# Sequence variants of a two-helix minibinder against a DoxX family membrane protein

The target is a DoxX family membrane protein, and the sequence used may be only one domain of it. The site poses a mixed chemical problem. Most of its surface is helical and greasy, built from residues such as I5, I12, F99, L106 and I110, which offer little to a polar side chain. Around this surface lie charged and polar-capable groups, including D27, E29, W30, D91 and R102, which a purely oily binder would leave unanswered. The binder is a 71-residue minibinder that meets the site with two helices and a short N-terminal loop.

No laboratory measurement stands behind what follows: the structures are modelled, and each effect is called from how a structure prediction model rates the interface.

Target sequence: MNENIGHLVALIYGVPFIWIGVKHFIDPEWFEPIVPEILGSARFWVYASGAFEILLGIGIIHPMYRSEAALGMALMLIALYWANLNMWINDIPIGGNTFSNRAHVLRGIIQAALIGAALWIGDWIPSRR

Starting binder sequence: QKKKMSKKEMKKMEKMMEELADLLFDLIFKLFDDDDDGDDKVKSIISIIILLHILQFMMQYYFIYSKRANQ

Computed backbone of the complex, before any changes:
Amino acid sequence: MNENIGHLVALIYGVPFIWIGVKHFIDPEWFEPIVPEILGSARFWVYASGAFEILLGIGIIHPMYRSEAALGMALMLIALYWANLNMWINDIPIGGNTFSNRAHVLRGIIQAALIGAALWIGDWIPSRR
Amino acid sequence: QKKKMSKKEMKKMEKMMEELADLLFDLIFKLFDDDDDGDDKVKSIISIIILLHILQFMMQYYFIYSKRANQ
């Protein structure tokens, strides 16, 4: 892959995470329902995850920190998927039987693809080339 | 008041997510198809990443609104 294309891909990957992380600080109440109750303080975890999203997004964009930030992003996405799974468990009894389950499955696929993309951008996946 | 989403808007979002998911899968399958060369693969990769973020944002909004509607 061309080095300039690699920087563009990292930018396209990282900027949306910075954006959503900033939104965690602008309107933390909006995100609080997705924090698993077992963790306790929802406000704290919204702020913490927002900070991680901002820092790791910036780190992926910066070539010097990209590899380490990509690994951190993959780990954070795994943790966030656990929160998403908790939301799925709470939503199943209420209704959208087929579509709601399809939406949750799609969400898992999207998370797996984002994890794979992060690892690929950070050069953690063994090169075929 | 602006945090409330109508049932009509939720259903429109569901349909849009399905359409974007179909596009995402088409692009992913295109990456595994050997009939495309490097420039088309770069375009597909960029499109996939953008689409992943769009779907992630939409699904987050959808499930948050769904949870709030169930309160």

In the starting model, binder helix 2 supplies most of the contacts. Its I46, I49 and I50 pack on target I12, its L52 reaches target I110, A113 and L114, and its H53 hydrogen-bonds to the backbone of target Y13. Helix 1 adds E14, E18, A21 and F25. This design is the first running best.

## Variants

1. The first variant carries F57L, in binder helix 2. The original phenylalanine packs on target P16 and I20. The mutation is predicted to be tolerated, with no real change, so the running best stays as it was. L57 leaves both residues and packs on target W19 instead. One oily side chain has replaced another, which probably explains the small effect.

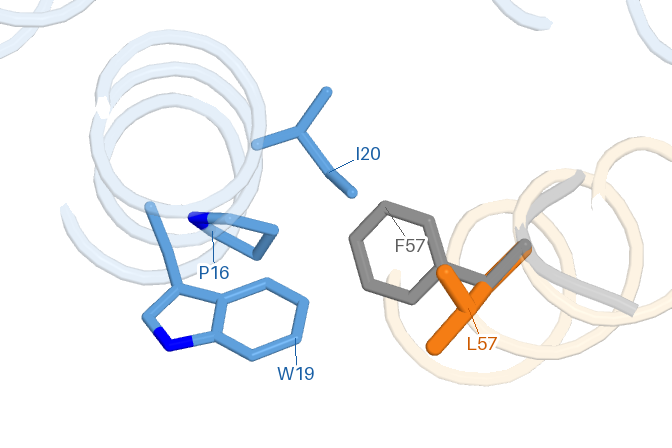
Close-up of F57L, with the old side chain in gray, the new one in orange and target residues P16, W19 and I20 in blue. These views use one predicted model apiece and draw its polar contacts as dashes; the text follows the consensus of the predictions, so the two can differ.

2. V42I lies near the start of helix 2, where the binder's valine packs on target I5. This variant comes out level with the running best in the prediction and is not carried forward. I42 keeps the same contact with I5. The added bulk is small and equally greasy, so little change is a reasonable result.

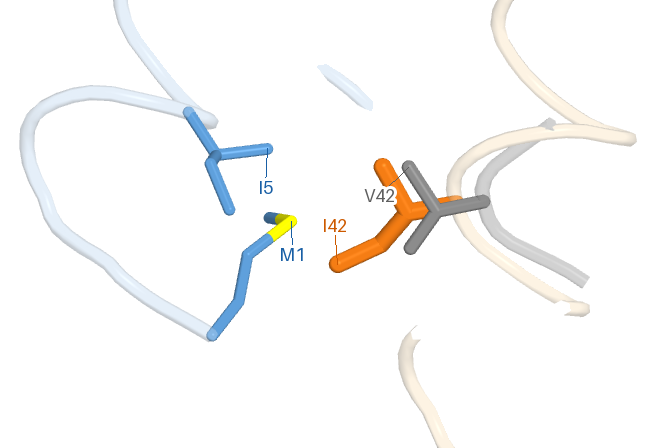
Close-up of V42I beside target residues M1 and I5.

3. F57H returns to position 57, where F57 of the running best still packs on target P16 and I20. The mutation is predicted to be tolerated, again without a meaningful shift, and the running best is kept. H57 gives up both contacts and only grazes target K23. Elsewhere, binder R68 loses its hydrogen bond to the backbone of target E29. Since both a leucine and a histidine are accepted here, the prediction seems to depend little on this side chain.

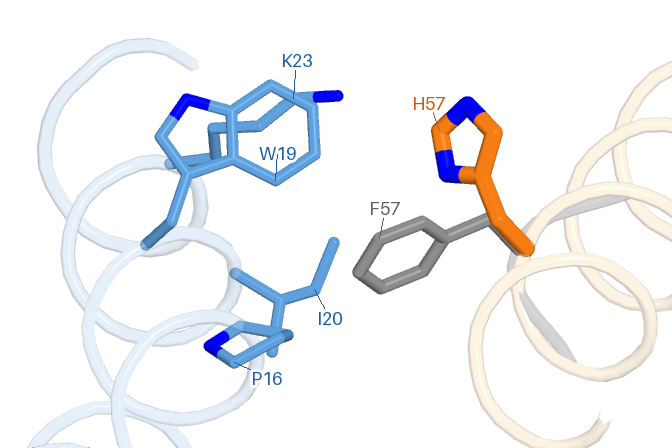
Close-up of F57H with target residues P16, W19, I20 and K23.

4. Y62F removes a hydroxyl from a helix 2 tyrosine that packs on target F99. The variant is computed to be neutral, and the running best does not change. F62 still packs on F99, although binder I50 no longer packs on target I12. The aromatic ring is retained, and the hydroxyl had no listed partner on the target, so its loss likely matters little.

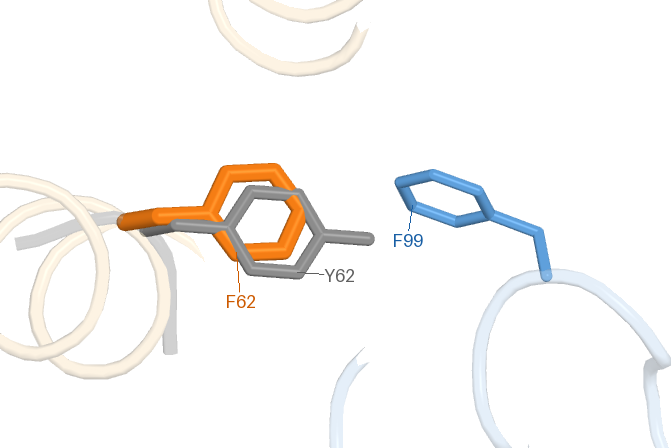
Close-up of Y62F against target residue F99.

5. I49F enlarges a side chain in the middle of helix 2, where the binder's isoleucine packs on target I12 and Y13. The mutation is predicted to be strongly damaging: the variant falls far behind the running best, which is retained. The model no longer places the binder with confidence, so there are no reliable new contacts to interpret. Phenylalanine is larger than isoleucine, and a plausible inference is that this part of the interface has no room for it.

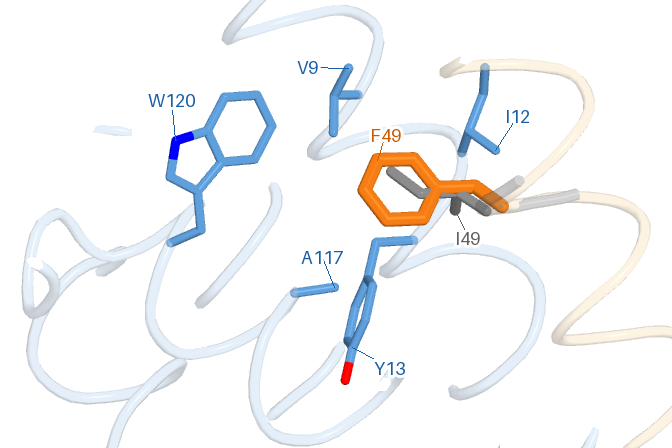
Close-up of I49F among target residues V9, I12, Y13, A117 and W120.

6. I64L rearranges a branched side chain in the second half of helix 2. The binder's I64 packs on target W30, F31 and I34. The variant comes out even with the running best in the prediction and is set aside. L64 holds W30 and I34 but exchanges F31 for P33, while binder I50 loses its packing on target I12. Leucine matches isoleucine in size and greasiness, which probably accounts for the tolerance.

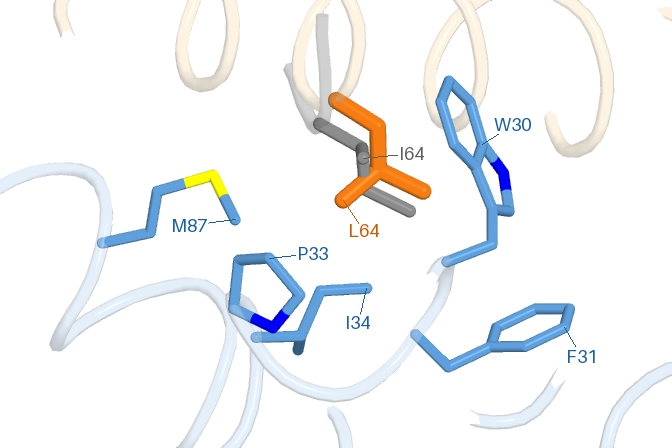
Close-up of I64L with target residues W30, F31, P33, I34 and M87.

7. E18I replaces a charged side chain in helix 1 with an oily one. The binder's E18 packs on target F99 and forms a salt bridge with target R102. The mutation is predicted to be tolerated, and the running best stands. I18 has only a marginal contact with R102. Two contacts also disappear elsewhere: I50 with target I12, and R68 with the backbone of target E29. The contacts do not explain why these losses cost so little.

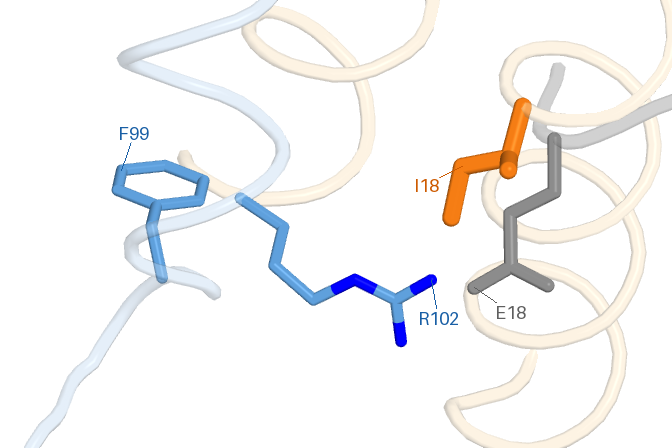
Close-up of E18I near target residues F99 and R102.

8. F63Y adds a hydroxyl to a helix 2 phenylalanine that packs on target M87, A103, H104 and R107. The variant is computed to be neutral, leaving the running best in place. Y63 keeps M87, gains W88 and drops the other three, and binder H53 loses its packing on target Y13. The ring survives the change, so an exchange of roughly equal contacts is the likely reading.

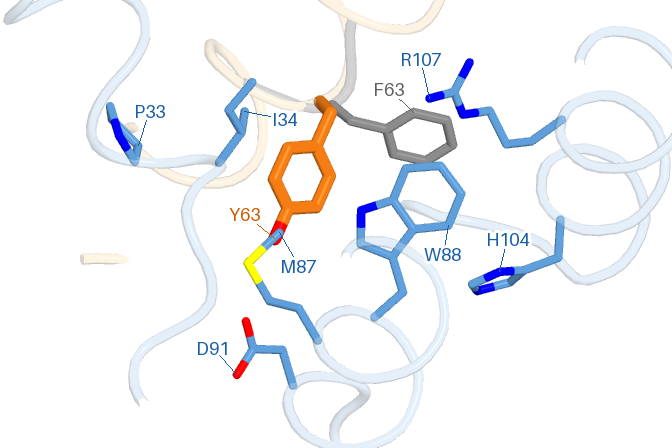
Close-up of F63Y with target residues P33, I34, M87, W88, D91, H104 and R107.

9. F63L shortens the same side chain, starting again from F63 and its packing on target M87, A103, H104 and R107. In the prediction it comes out neither ahead nor behind, and it is not carried forward. L63 packs only on R107. Leucine is smaller than phenylalanine, which fits the reduced contact, but the contacts do not show why the loss goes unpunished.

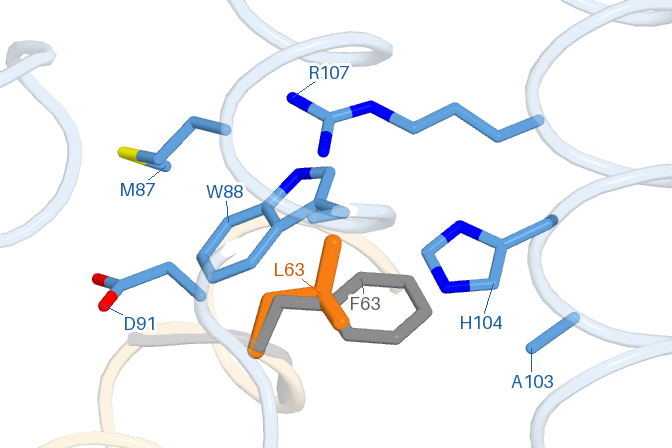
Close-up of F63L with target residues M87, W88, D91, A103, H104 and R107.

10. Y61V puts a small, oily residue where a helix 2 tyrosine hydrogen-bonds to target K23. The mutation is predicted to be tolerated, and the running best remains unchanged. V61 has no lasting contact with the target. Valine's side chain cannot hydrogen-bond, so the lost bond is expected; its small cost suggests that the link to K23 contributes little here.

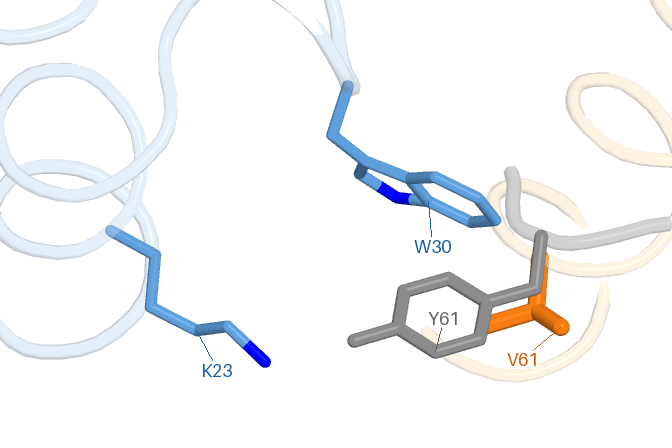
Close-up of Y61V near target residues K23 and W30.

11. K3R exchanges one positive charge for another in the N-terminal loop, where the binder's lysine makes only a fleeting contact with target W30. The variant is computed to be neutral, so the running best carries on. R3 finds no stable partner on the target. With the charge preserved and so little contact at the outset, there was probably little to gain or lose.

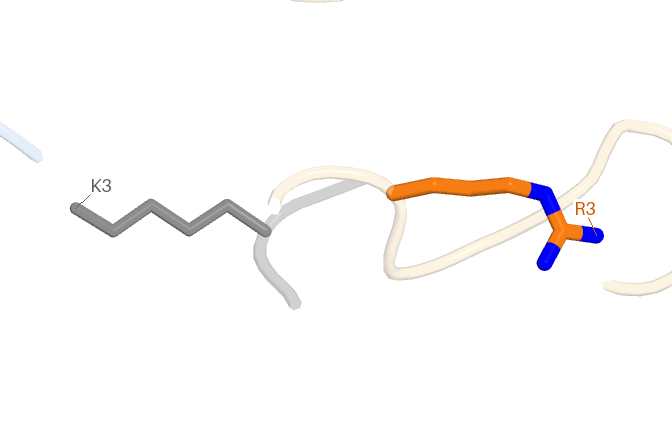
Close-up of K3R with the old binder laid onto the new pose, where no target residue is close enough to be drawn.

12. F57W places a larger aromatic at position 57, again replacing packing on target P16 and I20. The mutation is predicted to be tolerated, with no advantage over the running best, which is kept. W57 makes only slight contact with target W19, I20 and K23. Extra aromatic size does not bring firmer packing, in line with the weak dependence on this position seen with leucine and histidine.

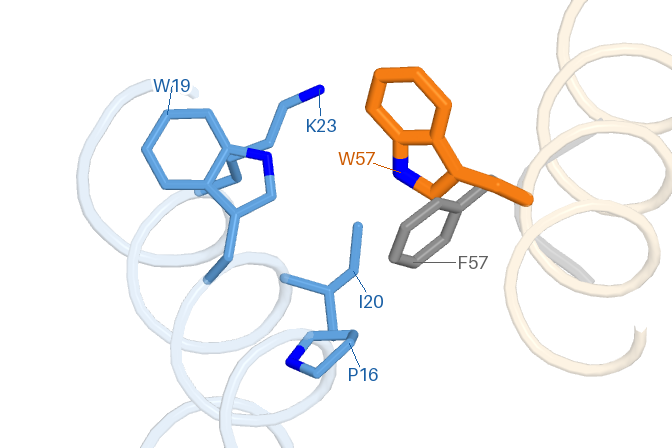
Close-up of F57W with target residues P16, W19, I20 and K23.

13. M59F stiffens and broadens a helix 2 side chain. The binder's methionine packs on target A103, L106 and R107. This variant comes out level in the prediction, and the running best is untouched. F59 keeps A103 and L106 and trades R107 for I110. Both side chains are large and mostly nonpolar, which likely lets either one cover this greasy patch.

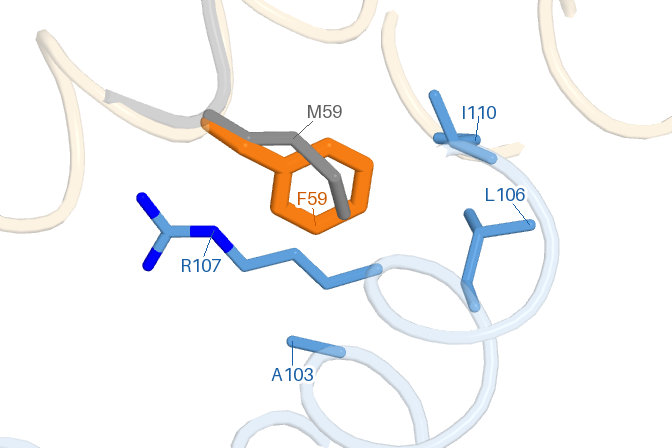
Close-up of M59F over target residues A103, L106, R107 and I110.

14. Y61E introduces a negative charge at position 61, where the tyrosine of the running best hydrogen-bonds to target K23. The mutation is predicted to be advantageous, and the variant becomes the new running best. E61 hydrogen-bonds to target W30 and packs on it. Elsewhere, binder K2 gains a salt bridge with target D27, and Q60 gains packing on target I34. Glutamate can form the polar contact with W30 that valine could not, a likely part of the benefit, though the shares of the other gains cannot be separated.

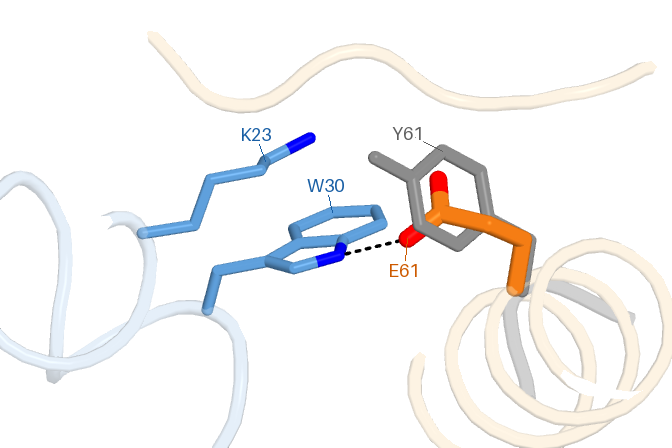
Close-up of Y61E with target residues K23 and W30.

15. K2H is made with E61 in place. In this running best, the loop residue K2 forms a salt bridge with target D27 and packs on target E29 and W30. The variant comes out ahead in the prediction and replaces the running best. H2 hydrogen-bonds to D27 and packs on D27, E29 and W30. Histidine combines polarity with an aromatic ring, which probably suits a spot that presents both acids and a tryptophan.

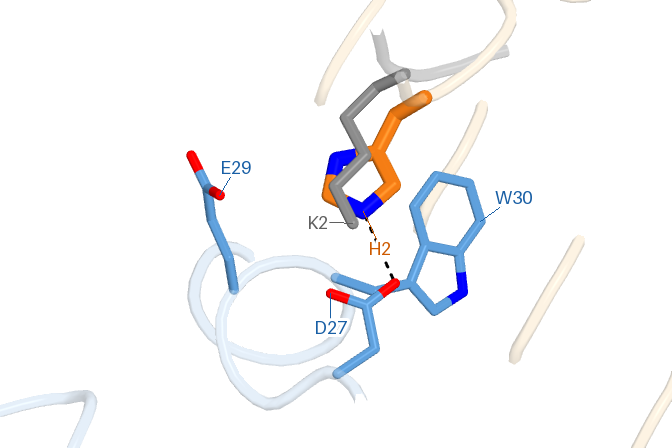
Close-up of K2H with target residues D27, E29 and W30.

16. F63Y is tried again, now alongside E61 and H2. The binder's F63 still packs on target M87, A103, H104 and R107. This time the mutation is computed to be favorable, and the variant is the new running best. Y63 packs on target I34, M87, W88 and D91 and hydrogen-bonds to D91, a bond absent from the earlier F63Y model. Binder Q56 and M59 gain packing on target I110, and M59 also on W88; Q60 loses I34, and I64 loses F31. The added hydroxyl makes the polar contact possible, but why it forms only in this background is not clear from the contacts.

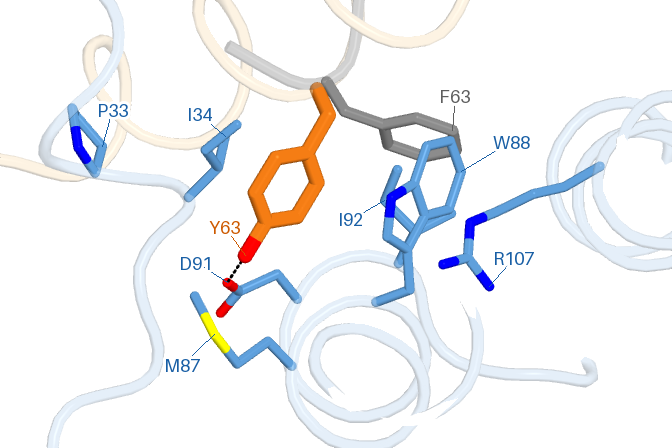
Close-up of F63Y with target residues P33, I34, M87, W88, D91, I92 and R107.

## Overall best design

The overall best design combines Y61E/K2H/F63Y. It comes out far ahead of the starting design in the prediction, with a confidently modelled interface.

Final binder sequence: QHKKMSKKEMKKMEKMMEELADLLFDLIFKLFDDDDDGDDKVKSIISIIILLHILQFMMQEYYIYSKRANQ

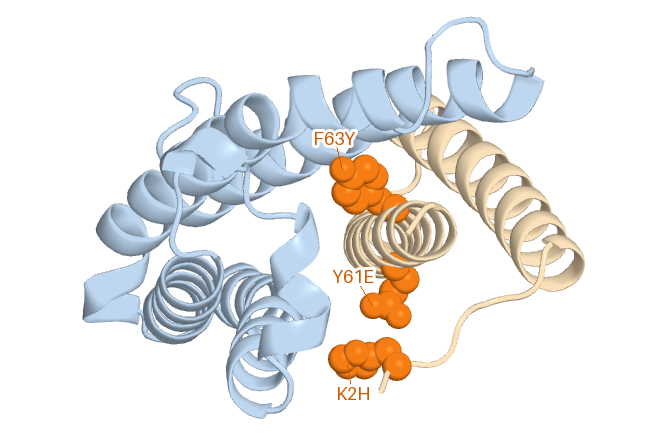
The whole final complex, with the target in pale blue, the binder in pale orange and the side chains that differ from the start as orange spheres.

## What this target wants from a binder

The predictions favor a greasy helix 2 core with polar contacts around it. Binder I46, I49 and I50 pack on target I12, while L52 and L55 cover the I110 region. Position 49 calls for a side chain that fits closely: isoleucine works in the model, and the bulkier phenylalanine is the one change to avoid. Position 42 accepts valine or isoleucine, 64 isoleucine or leucine, 59 methionine or phenylalanine, and 62 tyrosine or phenylalanine.

The computed gains come where side chains can make polar contacts as well as pack. Glutamate is favored at position 61, beside target W30, over tyrosine or valine. Histidine is favored over lysine at position 2, near target D27, E29 and W30, though this was tested only with E61 present. Tyrosine at position 63 is favored when it reaches target D91, but that advantage appears only with E61 and H2; without them, phenylalanine, leucine and tyrosine are level.

Not every contact carries equal weight. Position 57 tolerates phenylalanine, leucine, histidine and tryptophan, and position 18 tolerates losing its salt bridge with target R102. Such positions are poor places to expect large predicted gains from the substitutions tried here.